The target is a putative bacterial pre-16S rRNA nuclease, and the binder is a nanobody.

Target sequence: MRILALDLGEKRIGLAISDETQTIARGLHVHIRRSLERDLEYLKGVVKAEEVELVVVGLPVNMDGTLGPKAQEAFAFQRQLNEELKVPVEVFDERLTTAEAERVLLEADLSRQKRKGLRDQLAAVLILQGYLDRRRRSTVS

Starting nanobody: QVQLVESGGGLVQAGGSLRLSCAASGSTINKFQKGWYRQAPGKQRELVAAIISHGIIFYADSVKGRFTLSRDNAKNTVYLQMNSLKPEDTAVYYCNVESPKTYWGQGTQVTVSS

Predicted structure:
Amino acid sequence: MRILALDLGEKRIGLAISDETQTIARGLHVHIRRSLERDLEYLKGVVKAEEVELVVVGLPVNMDGTLGPKAQEAFAFQRQLNEELKVPVEVFDERLTTAEAERVLLEADLSRQKRKGLRDQLAAVLILQGYLDRRRRSTVS
Amino acid sequence: QVQLVESGGGLVQAGGSLRLSCAASGSTINKFQKGWYRQAPGKQRELVAAIISHGIIFYADSVKGRFTLSRDNAKNTVYLQMNSLKPEDTAVYYCNVESPKTYWGQGTQVTVSS
């Protein structure tokens, strides 16, 4: 089973997916937003096709750590997904992305060309890799 | 299934304090995202405070420094301590848990008189 991460934008949703061991994140797709209904229908299809067991939504808090309009929208989207998907949906603080997430991407022996391809989806990859790394630290002790 | 029961609402004068409680039953909510929302008449429901699954706590800008979210895992309960209350804080307050499903309490009225 895999973990899917979402980077919510005004016009686009960036998608990243884990491997089946839930260790490494990779870019999956950039979805062009249409309507809430169409966006949810698309995501339901991805969850089924990729055998996703958990969805992670990036949380864009203000610089001072408070919840602004974008963070409020992210929480609202999470609730919409919880109503429509049959899998848990969590939020992840985008400020928790670490040098470890960036290091793992470089250690995956990715060429400069592959790293260029990942830039189009990098925000979602960083969210997911940060999430996976924190889960691993929680279970390793 | 999770059931959420809120308490602690009421009428208070501006500058006063209230403590809201949300007791969960059916299953533990310890690892789940927990939050408090509010809805004033004619307005959309607004997230006031949340604790996400990693334990980080966030507040809306309008309440930061005045409201404190806390939890008691042994009692399966989440709290909202509301200090320095203003008439603008008048709303129905809802407890929320995000797990495989979204759960809401029934709401508790908070009224702050000037």
């Amino acid at each position: 089973m895999r973990i899917l991460a979402l980077d919510l934008g005004e016009k686009r949703i960036g998608l990243a997916i884990s491997d089946e061991t839930q260790t490494i994140a990779r870019g999956l797709h950039v979805h062009i937003r249409r309507s809430l209904e169409r966006d949810l229908e698309y995501l339901k299809g991805v969850v089924k096709a990729e055998e996703v067991e958990l969805v992670v939504v990036g949380l864009p808090v203000n610089m001072d750590g408070t919840l602004g309009p974008k963070a409020q929208e992210a929480f609202a989207f999470q609730r919409q997904l919880n109503e429509e998907l049959k899998v848990p949906v969590e939020v992840f603080d985008e400020r928790l992305t670490t040098a470890e997430a960036e290091r793992v991407l470089l250690e995956a022996d990715l060429s400069r060309q592959k790293r260029k391809g990942l830039r189009d989806q990098l925000a979602a990859v960083l969210i997911l890799q940060g999430y996976l790394d924190r889960r691993r630290r929680s279970t390793v002790s | 299934q999770v059931q959420l029961v809120e308490s602690g609402g009421g009428l208070v004068q501006a500058g006063g304090s209230l403590r809201l409680s949300c007791a969960a039953s059916g299953s533990t909510i310890n690892k789940f995202q927990k939050g408090w929302y509010r809805q004033a008449p004619g307005k959309q429901r607004e997230l006031v405070a949340a604790i996400i699954s990693h334990g980080i706590i966030f507040y809306a800008d309008s309440v930061k420094g005045r409201f404190t979210l806390s939890r008691d895992n042994a009692k399966n309960t989440v709290y909202l301590q509301m200090n320095s209350l203003k008439p603008e804080d008048t709303a129905v307050y809802y407890c929320n848990v995000e797990s495989p499903k979204t759960y809401w309490g029934q709401g508790t009225q908070v009224t702050v008189s000037s």

The site spans a helix running through the target's Phe75, Gln78, Arg79 and Asn82, the strand around Glu90, a loop around Leu67 and the C-terminal helix. The nanobody meets it with both CDR and framework residues. Numbering is sequential along each chain and follows no antibody scheme.

All structures and binding effects here are computed, not measured in a lab. Each mutant is built on and compared with the best design so far, which I call the working design.

Against the starting nanobody, E98D likely loses on binding by a wide margin. The binder's Glu98, in CDR3, lies against the target's Gln78 and Arg79 and hydrogen bonds to Asn82. With Asp, no reliable complex emerges. Asp keeps the charge but is one methylene shorter, so reach may be what matters.

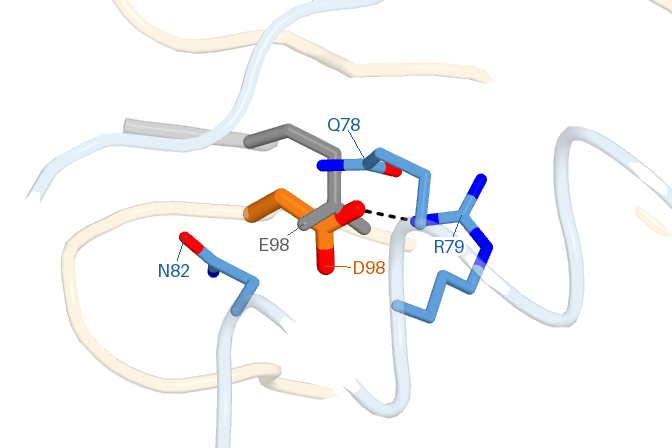
E98D beside the target's Gln78, Arg79 and Asn82, with the old side chain gray, the new one orange and target residues blue. Throughout, dashed lines are the polar contacts of just the one model drawn; the text follows the consensus of the predictions, so the two can differ.

Introduce Y59W and what you get is a predicted decline in binding. This CDR2 position forms a backbone-to-backbone hydrogen bond with the target's Leu67, and Trp preserves it. Nearby, the binder's Lys64 trades a hydrogen bond to the backbone of the target's Asp64 for a salt bridge with that residue. These contacts don't readily explain the decline.

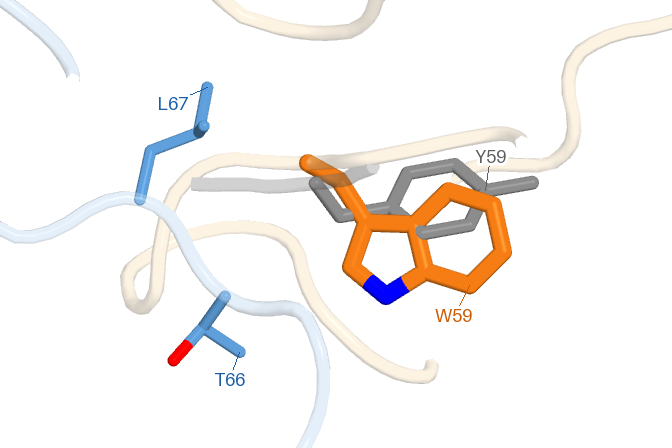
Y59W with the target's Thr66 and Leu67.

Should S99T be made, recognition of the target is expected to improve. Ser99 in CDR3 only grazes the target's Asn82 and Pro88, whereas Thr makes a backbone hydrogen bond to Asn82. The binder's Asp61 also gains a backbone bond with the target's Leu67, although its His54 comes off the target's Phe92. The branched side chain may steady the loop. S99T enters the working design.

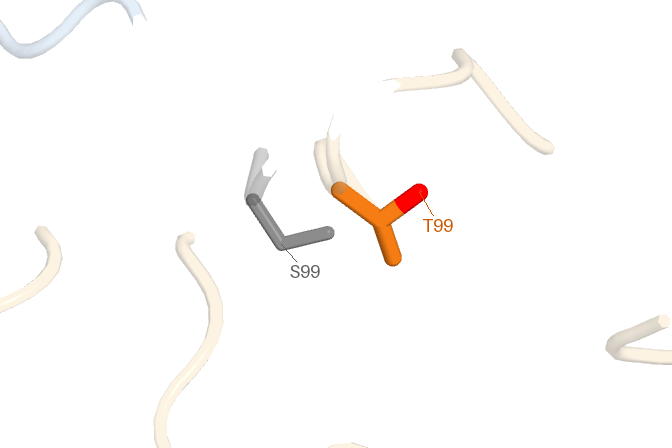
S99T, with no target residue near enough to be drawn.

The N96R mutation severely compromises predicted affinity. Asn96, at the base of CDR3, just brushes the target's Arg79, and the mutant has no convincing bound arrangement. A long cation beside another arginine plausibly brings both crowding and repulsion.

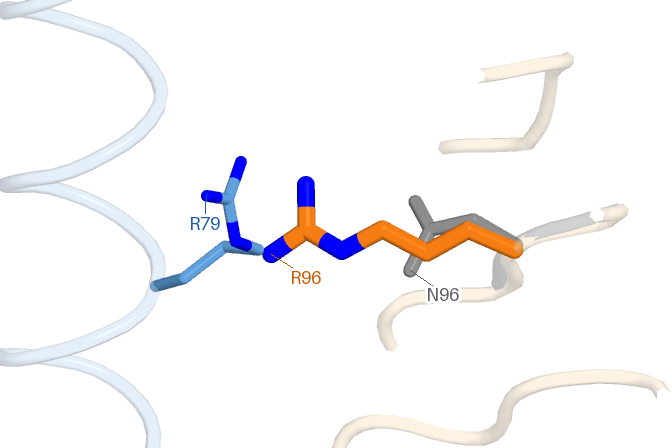
N96R laid onto the earlier design's pose, with the target's Arg79.

Next comes T102R, which hurts modelled binding badly. Thr102 in CDR3 makes only glancing contact with the target's Arg79 and Glu83. You might expect Arg to pair with that glutamate, but the complex cannot be placed with confidence. Bulk and positive charge near Arg79 are again the suspects.

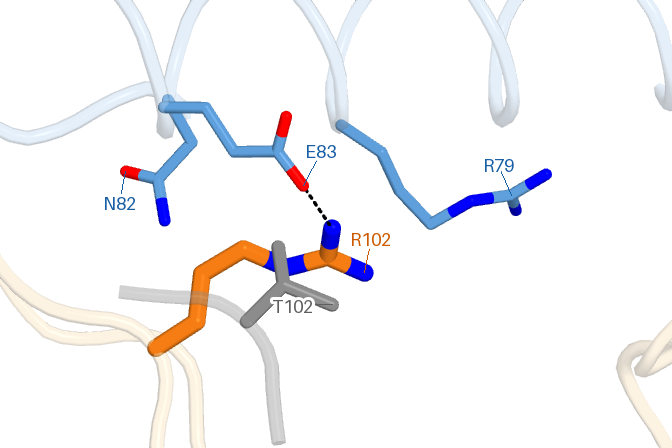
T102R with the target's Arg79, Asn82 and Glu83.

Compared with the working design, Y59K likely ties on binding. The backbone bond to the target's Leu67 survives, as it can with very different side chains. The binder's His54 loses its packing on the target's Arg134, and its Lys64 loses the bond to the target's Asp64, at no evident net cost. Tyr stays.

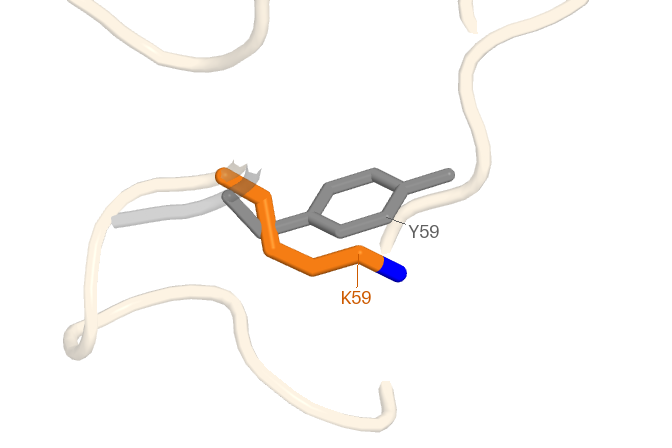
Y59K, with no target residue close enough to show.

Introduce F58L/E98M and you get an improvement in predicted binding. In CDR2, Phe58 touches the target's Leu59, Val61, Leu67 and Asp93, while the smaller Leu keeps only Val61 and Leu67. At position 98, Glu's contact with the target's Arg79 and hydrogen bond to Asn82 give way to Met packing on Gln78 and Asn82.

Elsewhere, the binder's His54 and Thr102 gain hydrogen bonds to the target's Ser138 and Asn82, respectively, while its Gln33 and Ala50 leave the target's Phe75. Neither edit can take the credit alone, but Met working where Asp does not suggests that position 98 needs length more than charge. Both edits carry forward.

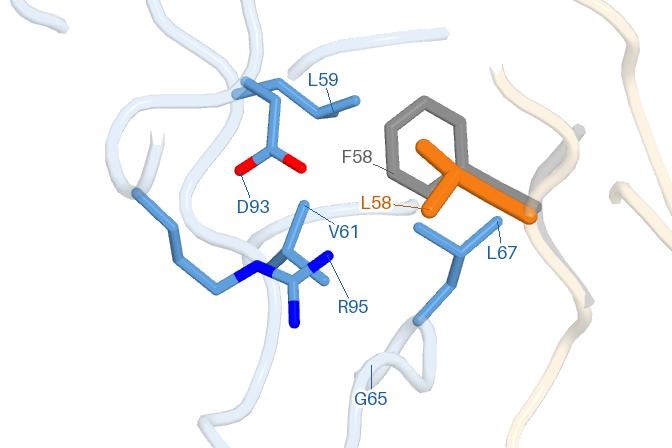
F58L among the target's Leu59, Val61, Gly65, Leu67, Asp93 and Arg95.

With Y59N, recognition should continue essentially unaltered, and the edit is not kept. Asn retains the backbone bond to the target's Leu67. The binder's Lys64 makes the same switch to a salt bridge as in the Trp mutant, so that switch is an unlikely cause of Trp's decline. Perhaps the indole is simply too bulky.

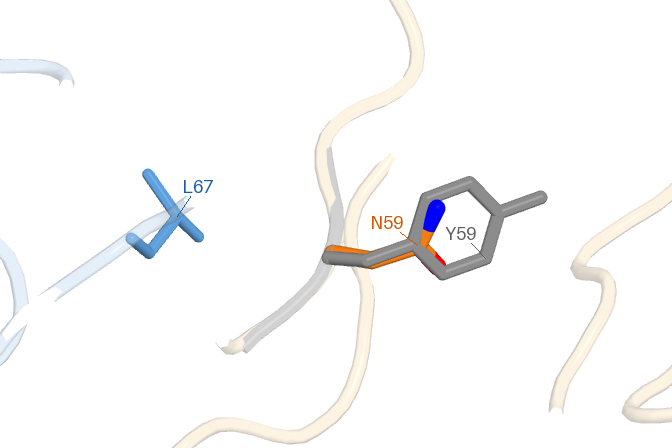
Y59N next to the target's Leu67.

The Q33V mutation sharply reduces computed affinity. Gln33 in CDR1 hydrogen bonds to the target's Gln78, whereas the short, nonpolar Val finds no lasting contact. CDR2 adjusts too: Ala50 and Ile52 pick up the target's Phe75 and Leu59, respectively, and Ser53 swaps its bond with the target's Glu90 for one to the backbone of Val91. The added packing apparently cannot replace the lost bonds.

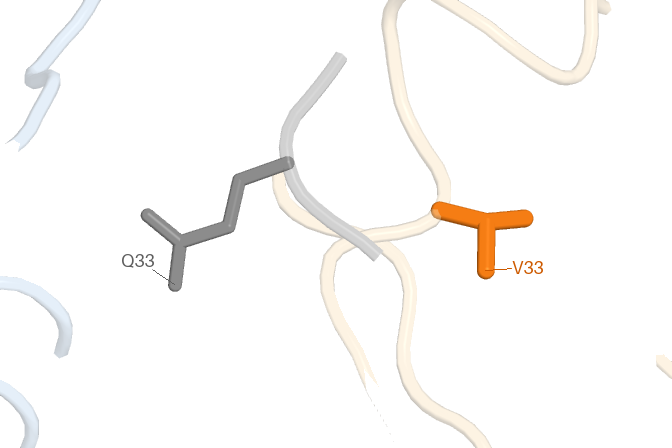
Q33V, with the old binder laid onto the new pose and no target residue close enough to draw.

Then there is Q33T/S53K, which is predicted to hurt binding. Thr33 merely skims the target's Phe75, Gln78 and Val91, losing the bond to Gln78. Lys53 replaces Ser's hydrogen bond to the target's Glu90 with packing and a salt bridge. Meanwhile, the binder's His54 and Asp61 lose hydrogen bonds, and Asp61 sits near the like-charged target Asp64. The drop is milder than with Q33V, but the pairing hides whether Thr or Lys softens it.

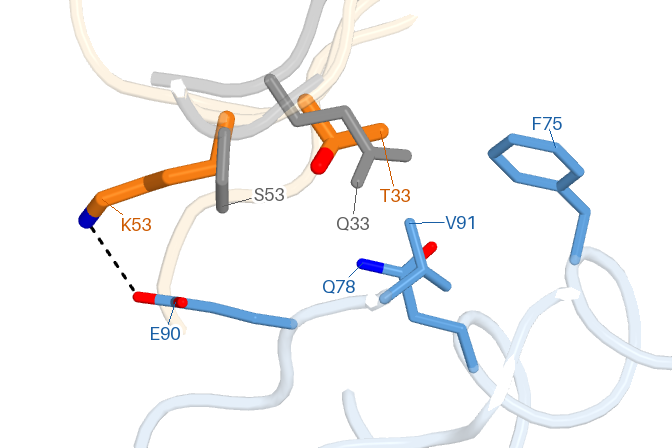
Q33T/S53K with the target's Phe75, Gln78, Glu90 and Val91.

Against the working design, Q33L likely loses heavily. Leu is closer to Gln in size, yet it cannot hydrogen bond to the target's Gln78 and holds no stable contact. The binder's Ser53 and Leu58 also let go of the target's Glu90 and Val61, though its Ala50 regains Phase-one contact with Phe75. Size alone seems insufficient at position 33.

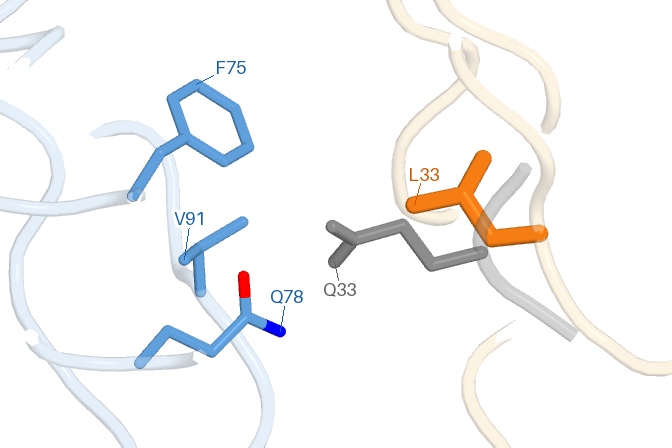
Q33L near the target's Phe75, Gln78 and Val91.

Introduce L58E/Y59S and the prediction is a steep decline in binding. Leu58's packing on the target's Val61 and Leu67 and Tyr59's backbone bond give way to a complex too uncertain to interpret. Since position 59 accepts Lys and Asn, Glu58 is the likelier culprit, putting a carboxylate on a greasy patch near the target's Asp93. The pair does not prove it.

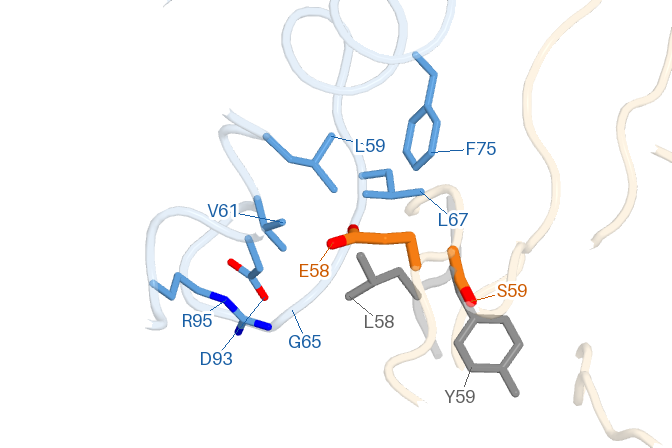
L58E/Y59S laid onto the earlier design's pose, with the target's Leu59, Val61, Gly65, Leu67, Phe75, Asp93 and Arg95.

Should Q33M/T102N be made, recognition is expected to deteriorate greatly. Met33 rests on the target's Glu90 and Val91 instead of bonding to Gln78. Asn102 lacks Thr's bond to the target's Asn82 and only brushes that helix. The binder's Met98 also comes off Asn82, and its Asp61 loses the bond to the target's Leu67. Either edit could be responsible, as each removes a hydrogen bond to the same helix.

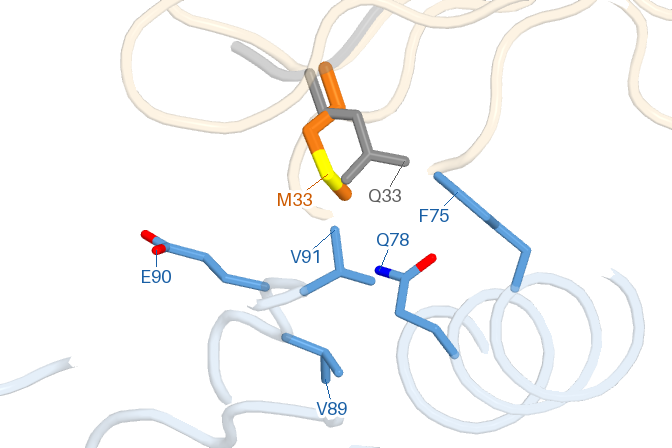
Q33M with the target's Phe75, Gln78, Val89, Glu90 and Val91.

The H54F/P100T pair boosts predicted affinity. His54 in CDR2 hydrogen bonds to the target's Arg134 and Ser138 and leans on Arg134. Phe gives up those bonds but nestles among Phe92, Tyr131, Arg134, Arg135 and Ser138, where aromatic rings and long arginine side chains suit a nonpolar ring. In CDR3, Pro100 hardly reaches the target's Asn82, while Thr settles against Pro88. The binder's Leu58 loses the target's Val61. Broader packing plausibly explains the gain, though the edits' shares are unknown. Both join the working design.

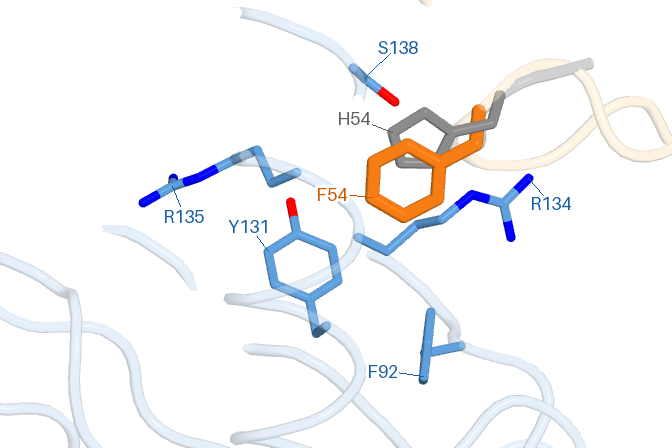
H54F among the target's Phe92, Tyr131, Arg134, Arg135 and Ser138.

Next is S53T/T99A, which neither helps nor hurts modelled binding appreciably. Thr53 keeps a hydroxyl and the bond to the target's Glu90. Thr99 by now only grazes the target's Asn82, as does Ala, and the binder's Thr100 slips off the target's Pro88. The pair is not adopted.

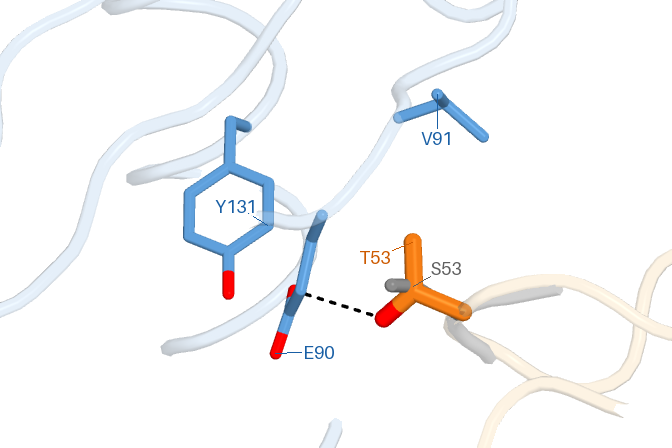
S53T with the target's Glu90, Val91 and Tyr131.

The best design overall carries H54F/F58L/E98M/S99T/P100T. It is predicted to bind far better than the start, with a confidently modelled interface.

Final nanobody: QVQLVESGGGLVQAGGSLRLSCAASGSTINKFQKGWYRQAPGKQRELVAAIISFGIILYADSVKGRFTLSRDNAKNTVYLQMNSLKPEDTAVYYCNVMTTKTYWGQGTQVTVSS

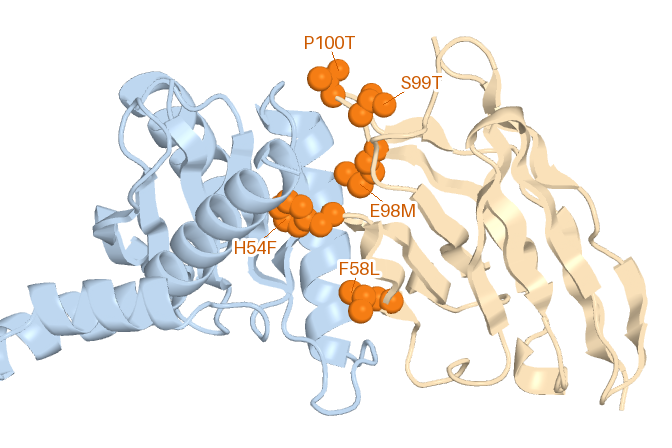
The final complex, with the target pale blue, the binder pale orange and side chains that differ from the start as orange spheres.

So what does this target want? Along its Gln78 to Glu83 stretch, the predictions favor a binder with Gln33 bonding to Gln78, a long side chain such as Met at 98, and Thr102 bonding to Asn82 and Glu83. The framework's Tyr37 and Trp104 cover the target's Arg79, and the binder's Leu47 and Ile52 cover its Phe75, though none of those four is varied here.

In CDR2, the predictions favor a small hydroxyl at 53 for the target's Glu90, Phe at 54 against its C-terminal helix, and a hydrophobe at 58 against its Leu67. Position 59 works through its backbone and tolerates Tyr, Lys or Asn. Thr at 99 and 100 suits the edge of the site. The evidence for 53, 54, 58 and 100, and for Met98, comes from paired edits.

The predictions argue against replacing Gln33, shortening 98 to Asp, putting Arg at 96 or 102, using Trp at 59 and, probably, placing an acid at 58.